Editing a helical minibinder against a Pseudoalteromonas DUF6916 protein

A phenylalanine on one of the target's strands is the landmark of this site, with side chains from separate binder helices gathered around it. The target is a DUF6916 family protein from Pseudoalteromonas, possibly just one domain of it, and the binder has 83 residues. The structures and binding effects described here may look convincing, but all are computed, not measured.

Target sequence: MKLTSSLFEDLIGQDVEVFTADGKHKLNELQVDAIDECKLNSNEFEGFSVMLTAKSNFPLTDDTYTLKHQKLGEMPLFLSAYEKDKYQIIISIKKEA

Starting binder: MSKLTRKLLEQLEEVMEEIGFEEAYERIAEIAKDGKLDEEDKDEIPRIMFDLMDEAEEEGDEEADLQLQVSLQMVNLIYLRSQ

Modelled complex:
Amino acid sequence: MKLTSSLFEDLIGQDVEVFTADGKHKLNELQVDAIDECKLNSNEFEGFSVMLTAKSNFPLTDDTYTLKHQKLGEMPLFLSAYEKDKYQIIISIKKEA
Amino acid sequence: MSKLTRKLLEQLEEVMEEIGFEEAYERIAEIAKDGKLDEEDKDEIPRIMFDLMDEAEEEGDEEADLQLQVSLQMVNLIYLRSQ
């Protein structure tokens, strides 16, 4: 499955489950807040940030986690905190020629 | 050198052993060595990473493909933090 901004736009307002990277242990749930354009855009690549807010106080370090949702399946993604209980995933996609 | 850069290089080292991209790994490691990426690196590393993802996909190596995608997310974060 290809990661696209439209995939995550469909998730805005919904919760995704956060598991350890191996997918075995649930750690938290994050609500998808918004999809922001970031400074990674270029002629060849489109960059966007998925912004998320934690549903619990369990802290997530900057690391790879497996996110689970019906529309996403089980996808390893790198989460990083930018504020208390707020996380982001910074994705690049290759533009079509 | 940052913790994020160390994680990136360790993960890429694992993928390198699986799909054999030593030359590309060495180029990425050289650019990321000081934990900062500049405007020229903005496109070079993603270009390398997408080429490797295409190769993993051709070989049917879904695990390597996903690891490379996560690695690119780490590269993106390193770039943004370098601003």
């Amino acid at each position: 499955m290809k990661l696209t901004s439209s995939l995550f736009e469909d998730l805005i307002g919904q919760d995704v489950e956060v598991f350890t990277a191996d997918g075995k242990h649930k750690l938290n749930e994050l609500q998808v807040d918004a999809i922001d354009e970031c400074k990674l855009n270029s002629n060849e690549f489109e960059g966007f940030s998925v912004m998320l807010t934690a549903k619990s106080n369990f802290p997530l370090t900057d690391d790879t986690y497996t996110l689970k949702h019906q529309k996403l399946g089980e996808m390893p993604l790198f989460l990083s905190a930018y504020e208390k209980d707020k996380y982001q995933i910074i994705i690049s996609i290759k533009k079509e020629a | 050198m940052s913790k994020l850069t160390r994680k990136l290089l360790e993960q890429l080292e694992e993928v390198m052993e699986e799909i054999g991209f030593e030359e590309a790994y060495e180029r990425i490691a050289e650019i990321a060595k000081d934990g900062k990426l500049d405007e020229e690196d903005k496109d070079e590393i993603p270009r390398i990473m997408f080429d490797l993802m295409d190769e993993a996909e051709e070989e049917g190596d879904e695990e390597a493909d996903l690891q490379l995608q996560v690695s690119l997310q780490m590269v993106n974060l390193i770039y943004l933090r370098s601003q």

That phenylalanine is the target's F78. The binder's helix 4 lies across it and the neighboring strands, helix 1 reaches it from the side, and helix 3 covers the target's F45 and the loop just before it. Each mutant makes one edit to the running best, initially the starting binder.

The first mutant is F50Q in helix 3, where the phenylalanine rests against the target's F45, I93 and K94. Predicted binding is essentially unchanged, so F50 stays. Glutamine keeps only the K94 contact, while the binder's L8 picks up the target's F78. The aromatic ring appears dispensable, at least when a neutral side chain replaces it.

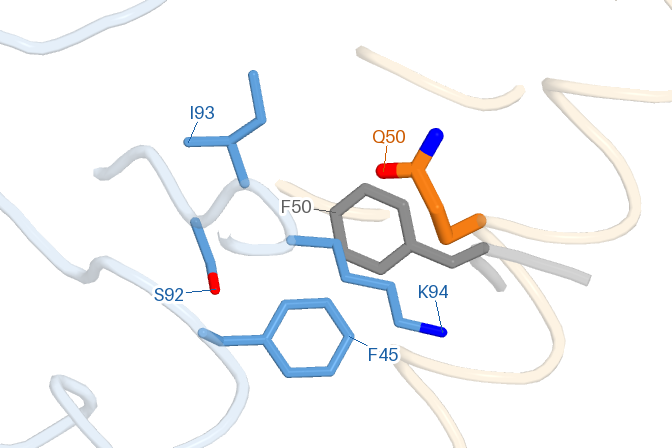
F50Q beside the target's F45, I93 and K94, with the old side chain gray, the new one orange and target residues blue. Each close-up shows one of several predicted models, with close polar atoms joined by dashes; the text follows the consensus of the predictions, so the two can differ.

N76Y, in helix 4, replaces an asparagine that touches the target's L40 and I90 and hydrogen bonds to S92 and the I90 backbone. The result is a predicted loss. Tyrosine touches those same residues but makes neither hydrogen bond, which suggests that a small amide matched to the strand is worth more here than bulk.

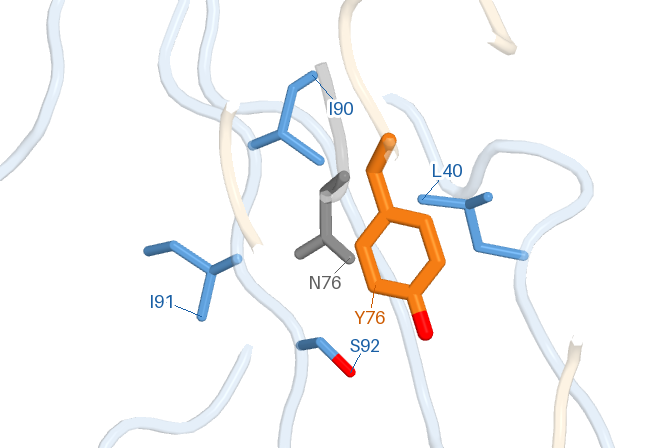
N76Y with the target's L40, I90, I91 and S92.

Near the end of helix 4, R81K changes an arginine that forms a salt bridge with the target's D62. The prediction holds level, and R81 remains. Lysine only grazes D62, so this peripheral bridge probably contributes little.

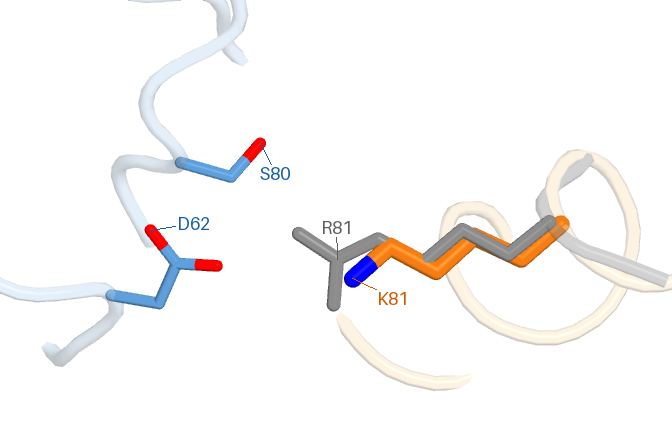
R81K with the target's D62 and S80.

Q73I sits in the middle of helix 4, where glutamine hydrogen bonds to the backbone of the target's F78 and leans on I91. A large predicted loss follows. Isoleucine touches the target's L77 and F78, while the binder's V70 slips off F78. An aliphatic side chain cannot satisfy a backbone polar group, and that missing bond is the likely cost.

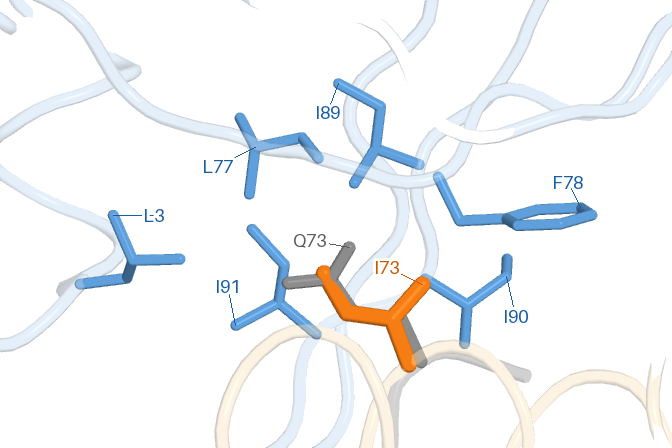
Q73I among the target's L3, L77, F78, I90 and I91.

L80N swaps a helix 4 leucine lying against the target's L40 and I90. There is no real predicted change, and the leucine stays. Asparagine retains I90 and gives up L40, so full hydrophobic coverage seems optional at this end of the helix.

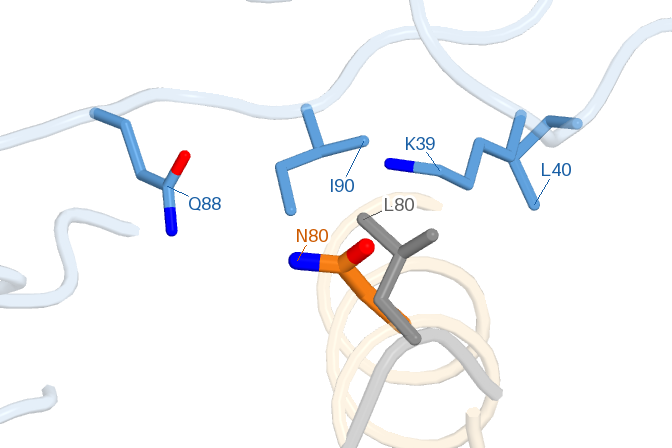
L80N with the target's K39, L40, Q88 and I90.

Back in helix 3, R47Y replaces the arginine paired with the target's E44. This mutant shows a predicted loss. Tyrosine settles against the target's F45 instead, and the binder's L4 and K7 lose their contacts with the target's F78 and D63. Ring packing apparently does not repay the lost salt bridge, though the changes at helix 1 may share the blame.

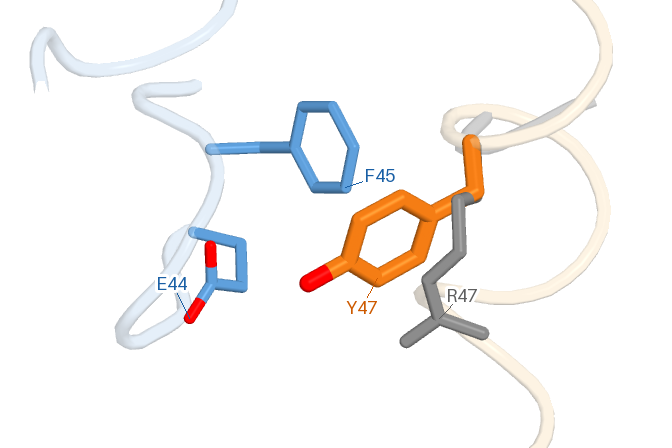
R47Y with the target's E44 and F45.

E10S alters a helix 1 glutamate with no lasting target contact. The predicted effect is negligible, and the edit is not kept. Serine also stays clear of the target, as expected for a position outside the interface.

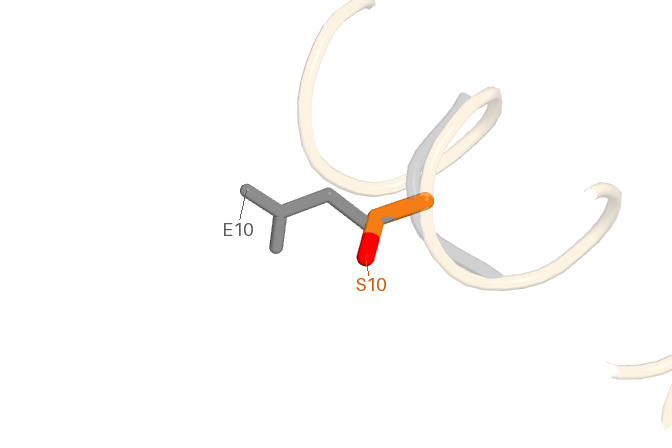
E10S, with no target residue close enough to draw.

Further along helix 1, E17G removes another glutamate side chain that makes no consistent contact with the target. It brings a predicted gain and becomes the running best. Glycine touches nothing on the target either, and the binder's K42 and L72 ease away from the target's L40 and S92. The contacts do not explain this gain.

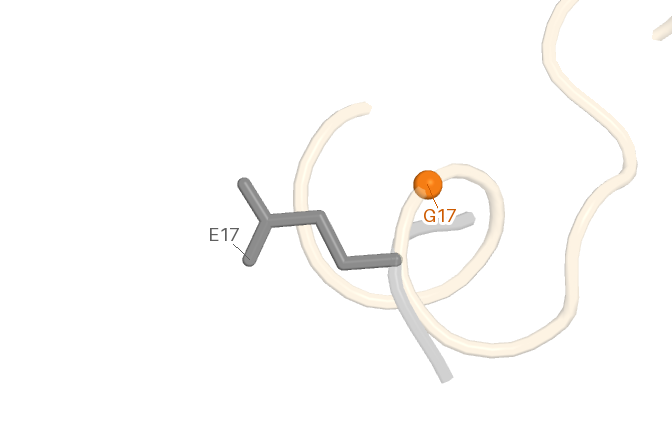
E17G, with no target residue in range.

With G17 carried forward, E39D shortens a helix 3 glutamate that has no stable partner on the target. Predicted binding stays about where it was, so E39 remains. Aspartate finds no partner either, and a contact gained between the binder's L77 and the target's S80 brings no evident benefit.

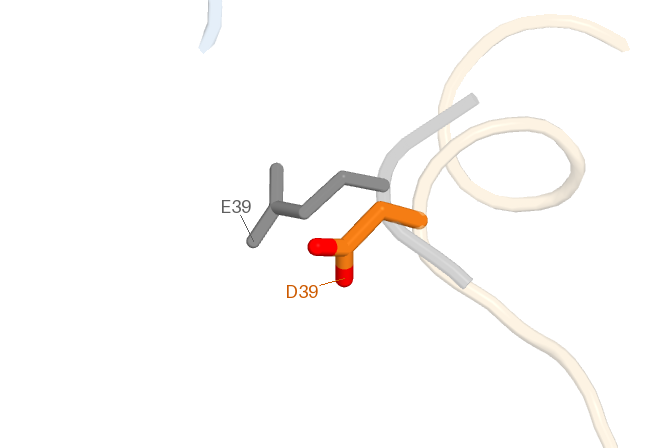
E39D, with no target residue near enough to show.

M74Y changes a helix 4 methionine that lies against the target's F78. The predicted loss is large. Tyrosine keeps that contact and even adds a hydrogen bond to the target's T64, while the binder's K42 loses its bond to the target's N41 backbone. Perhaps a rigid ring fits less well beside F78 than flexible methionine, but the contacts alone do not account for so big a drop.

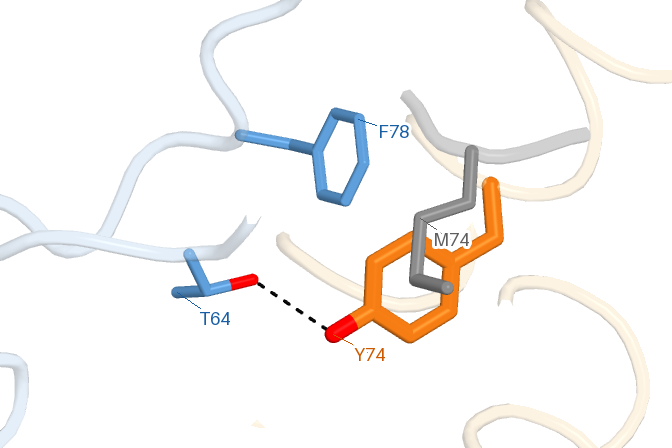
M74Y with the target's T64 and F78.

L72V edits a helix 4 leucine that now only brushes the target's S92. It comes out as a predicted loss. Valine brushes S92 too, so the interface offers no explanation. Valine's lower helix propensity, or poorer packing within the binder, could be responsible.

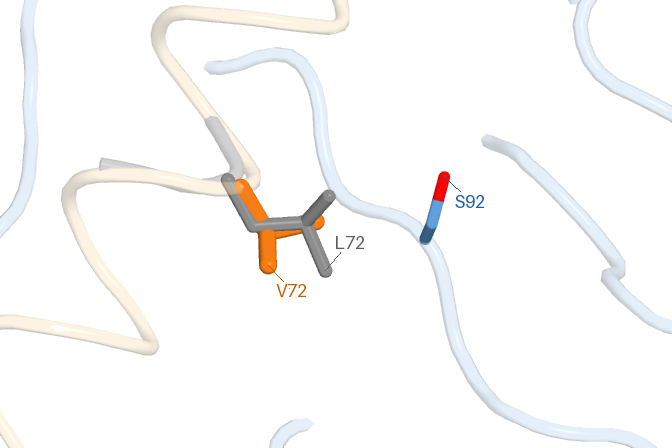
L72V beside the target's S92.

In Y79R, the outgoing helix 4 tyrosine rests on the target's L40. The prediction barely moves, and Y79 is retained. Arginine also reaches L40, plausibly because its long aliphatic stem can stand in for the ring.

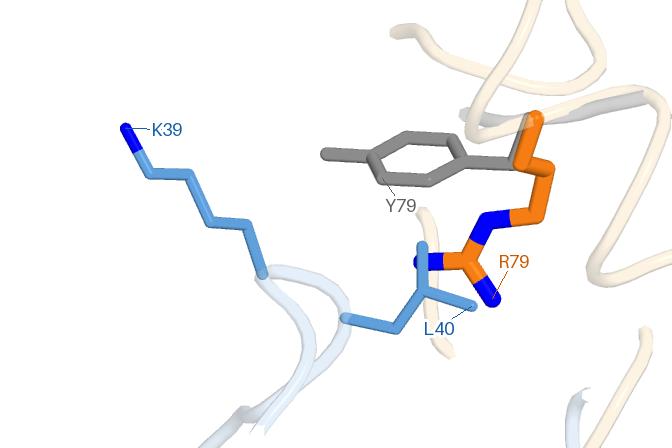
Y79R with the target's K39 and L40.

V70S targets the helix 4 valine nestled among the target's T64, P76 and F78. The mutant suffers a large predicted loss. Serine touches the target's T64 and L77 but leaves P76 and F78. A small hydroxyl side chain is probably a poor filler for this largely nonpolar hollow.

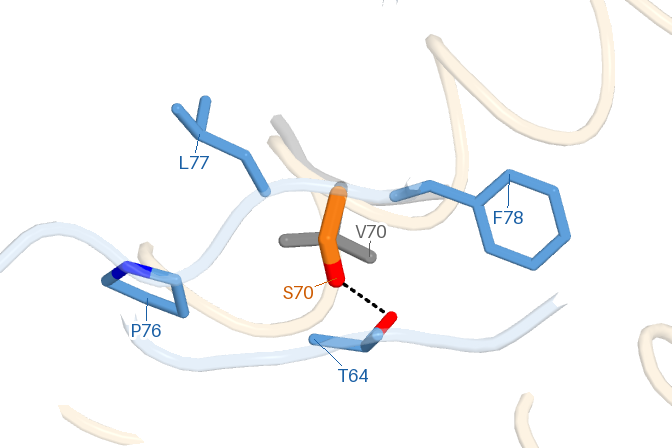
V70S with the target's T64, P76, L77 and F78.

R81Y returns to the arginine that bridges to the target's D62. Neither a gain nor a loss is predicted, and arginine stays. Tyrosine drops the bridge and just skims the target's Q88. Together with R81K, this suggests that the position needs neither the bridge nor a positive charge.

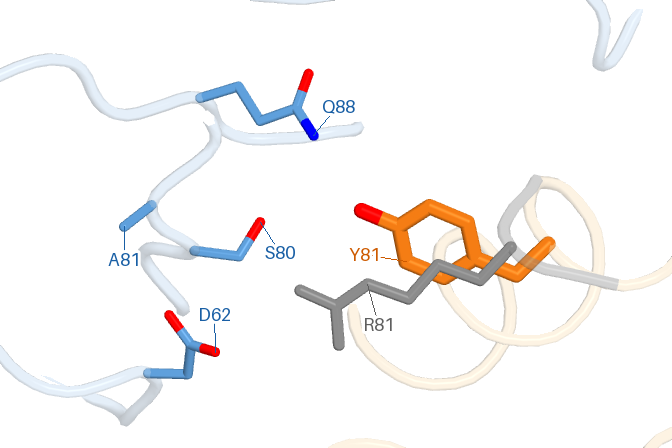
R81Y with the target's D62, S80, A81 and Q88.

V70Q puts a longer side chain in place of the valine that meets the target's T64, P76 and F78. Here the model gives a large predicted loss. Glutamine keeps T64 and P76 but misses F78, and the binder's L77 and Q73 lose the target's F78 and I91, respectively. Both polar replacements, short and long, give up F78, which points to a need for compact hydrophobic packing.

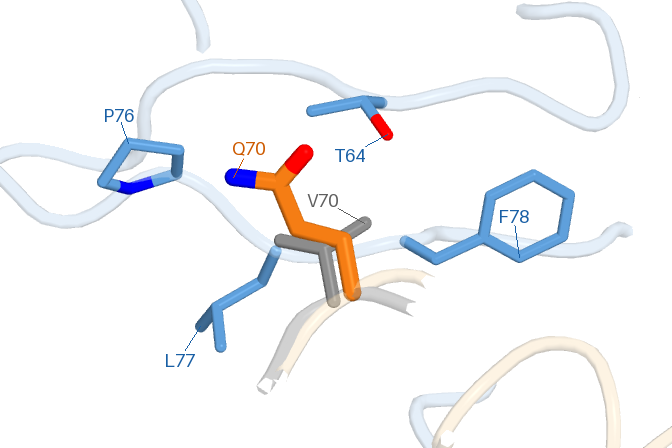
V70Q with the target's T64, P76, L77 and F78.

P46A replaces a helix 3 proline that sits against the target's F45. The outcome is a predicted gain, and this mutant takes over as the running best. Alanine keeps the F45 contact, the binder's E39 now touches the target's S42, and the binder's K42 shifts its hydrogen bond from the target's N41 backbone to that of L40. Restoring a backbone NH may make the helix more regular and seat it better along the loop.

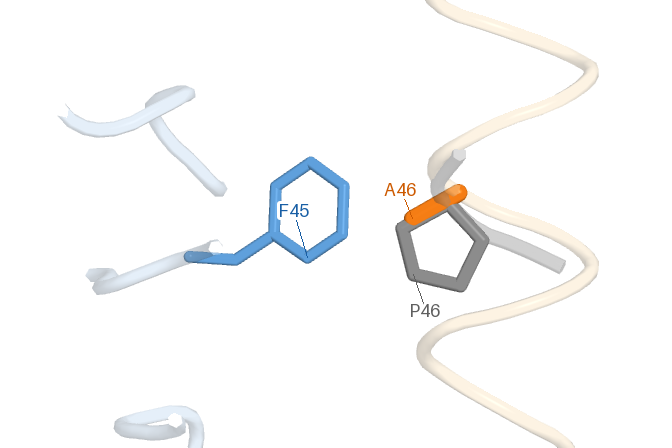
P46A beside the target's F45.

On the design carrying G17 and A46, F50D replaces the phenylalanine touching the target's F45, I93 and K94. A large predicted loss results. Aspartate forms a salt bridge with K94 and touches F45, but it leaves I93 and lies against the target's E44. The binder's L4 and K7 also lose the target's F78 and D63. Since glutamine was tolerated, albeit in the starting design, the likelier problem is a negative charge beside E44 and F45 rather than the missing ring.

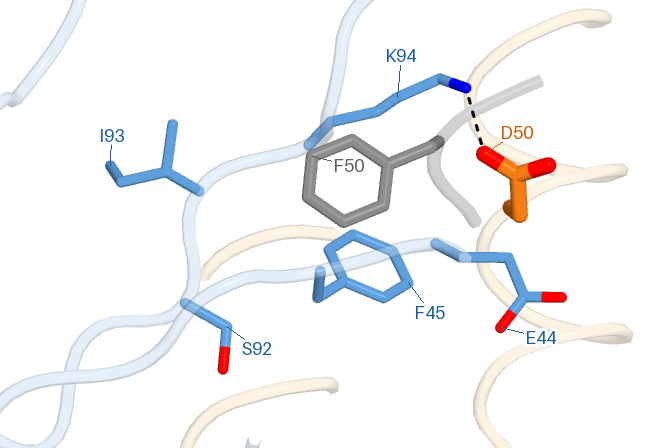
F50D with the target's E44, F45, I93 and K94.

The best design overall carries E17G and P46A. Together they give a large predicted gain over the start, with a confidently modelled interface.

Final binder: MSKLTRKLLEQLEEVMGEIGFEEAYERIAEIAKDGKLDEEDKDEIARIMFDLMDEAEEEGDEEADLQLQVSLQMVNLIYLRSQ

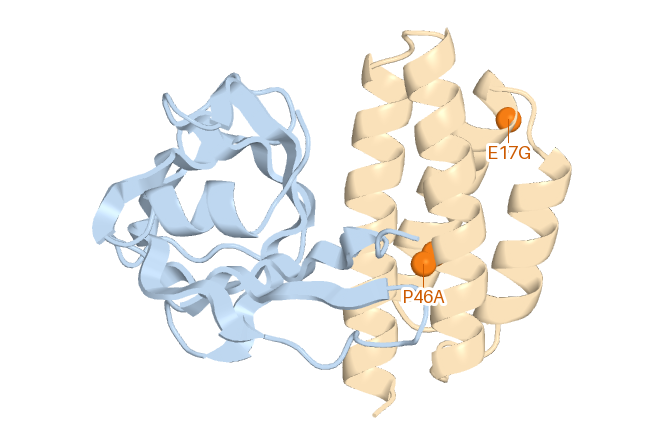
The final complex, with the target pale blue, the binder pale orange and the side chains that differ from the start as orange spheres.

The predictions favor a binder whose helix 4 fits closely around the target's F78 and bonds to the nearby strand backbone. That means a compact hydrophobe like valine at binder position 70, methionine rather than tyrosine at 74, and the amides Q73 and N76 to hydrogen bond with the target's F78, I90 and S92. Leucine is preferred to valine at 72, despite its scant contact.

On helix 3, they favor alanine over proline at 46 against the target's F45, arginine at 47 opposite E44, and an uncharged residue such as phenylalanine or glutamine at 50. Glycine at 17 is favored for reasons the interface does not reveal, while binder positions 10, 39, 79, 80 and 81 tolerate the replacements tried. The edits to avoid are polar side chains at 70, tyrosine at 47 or 74, aspartate at 50, and anything that trades away the hydrogen bonds at 73 and 76 for packing alone.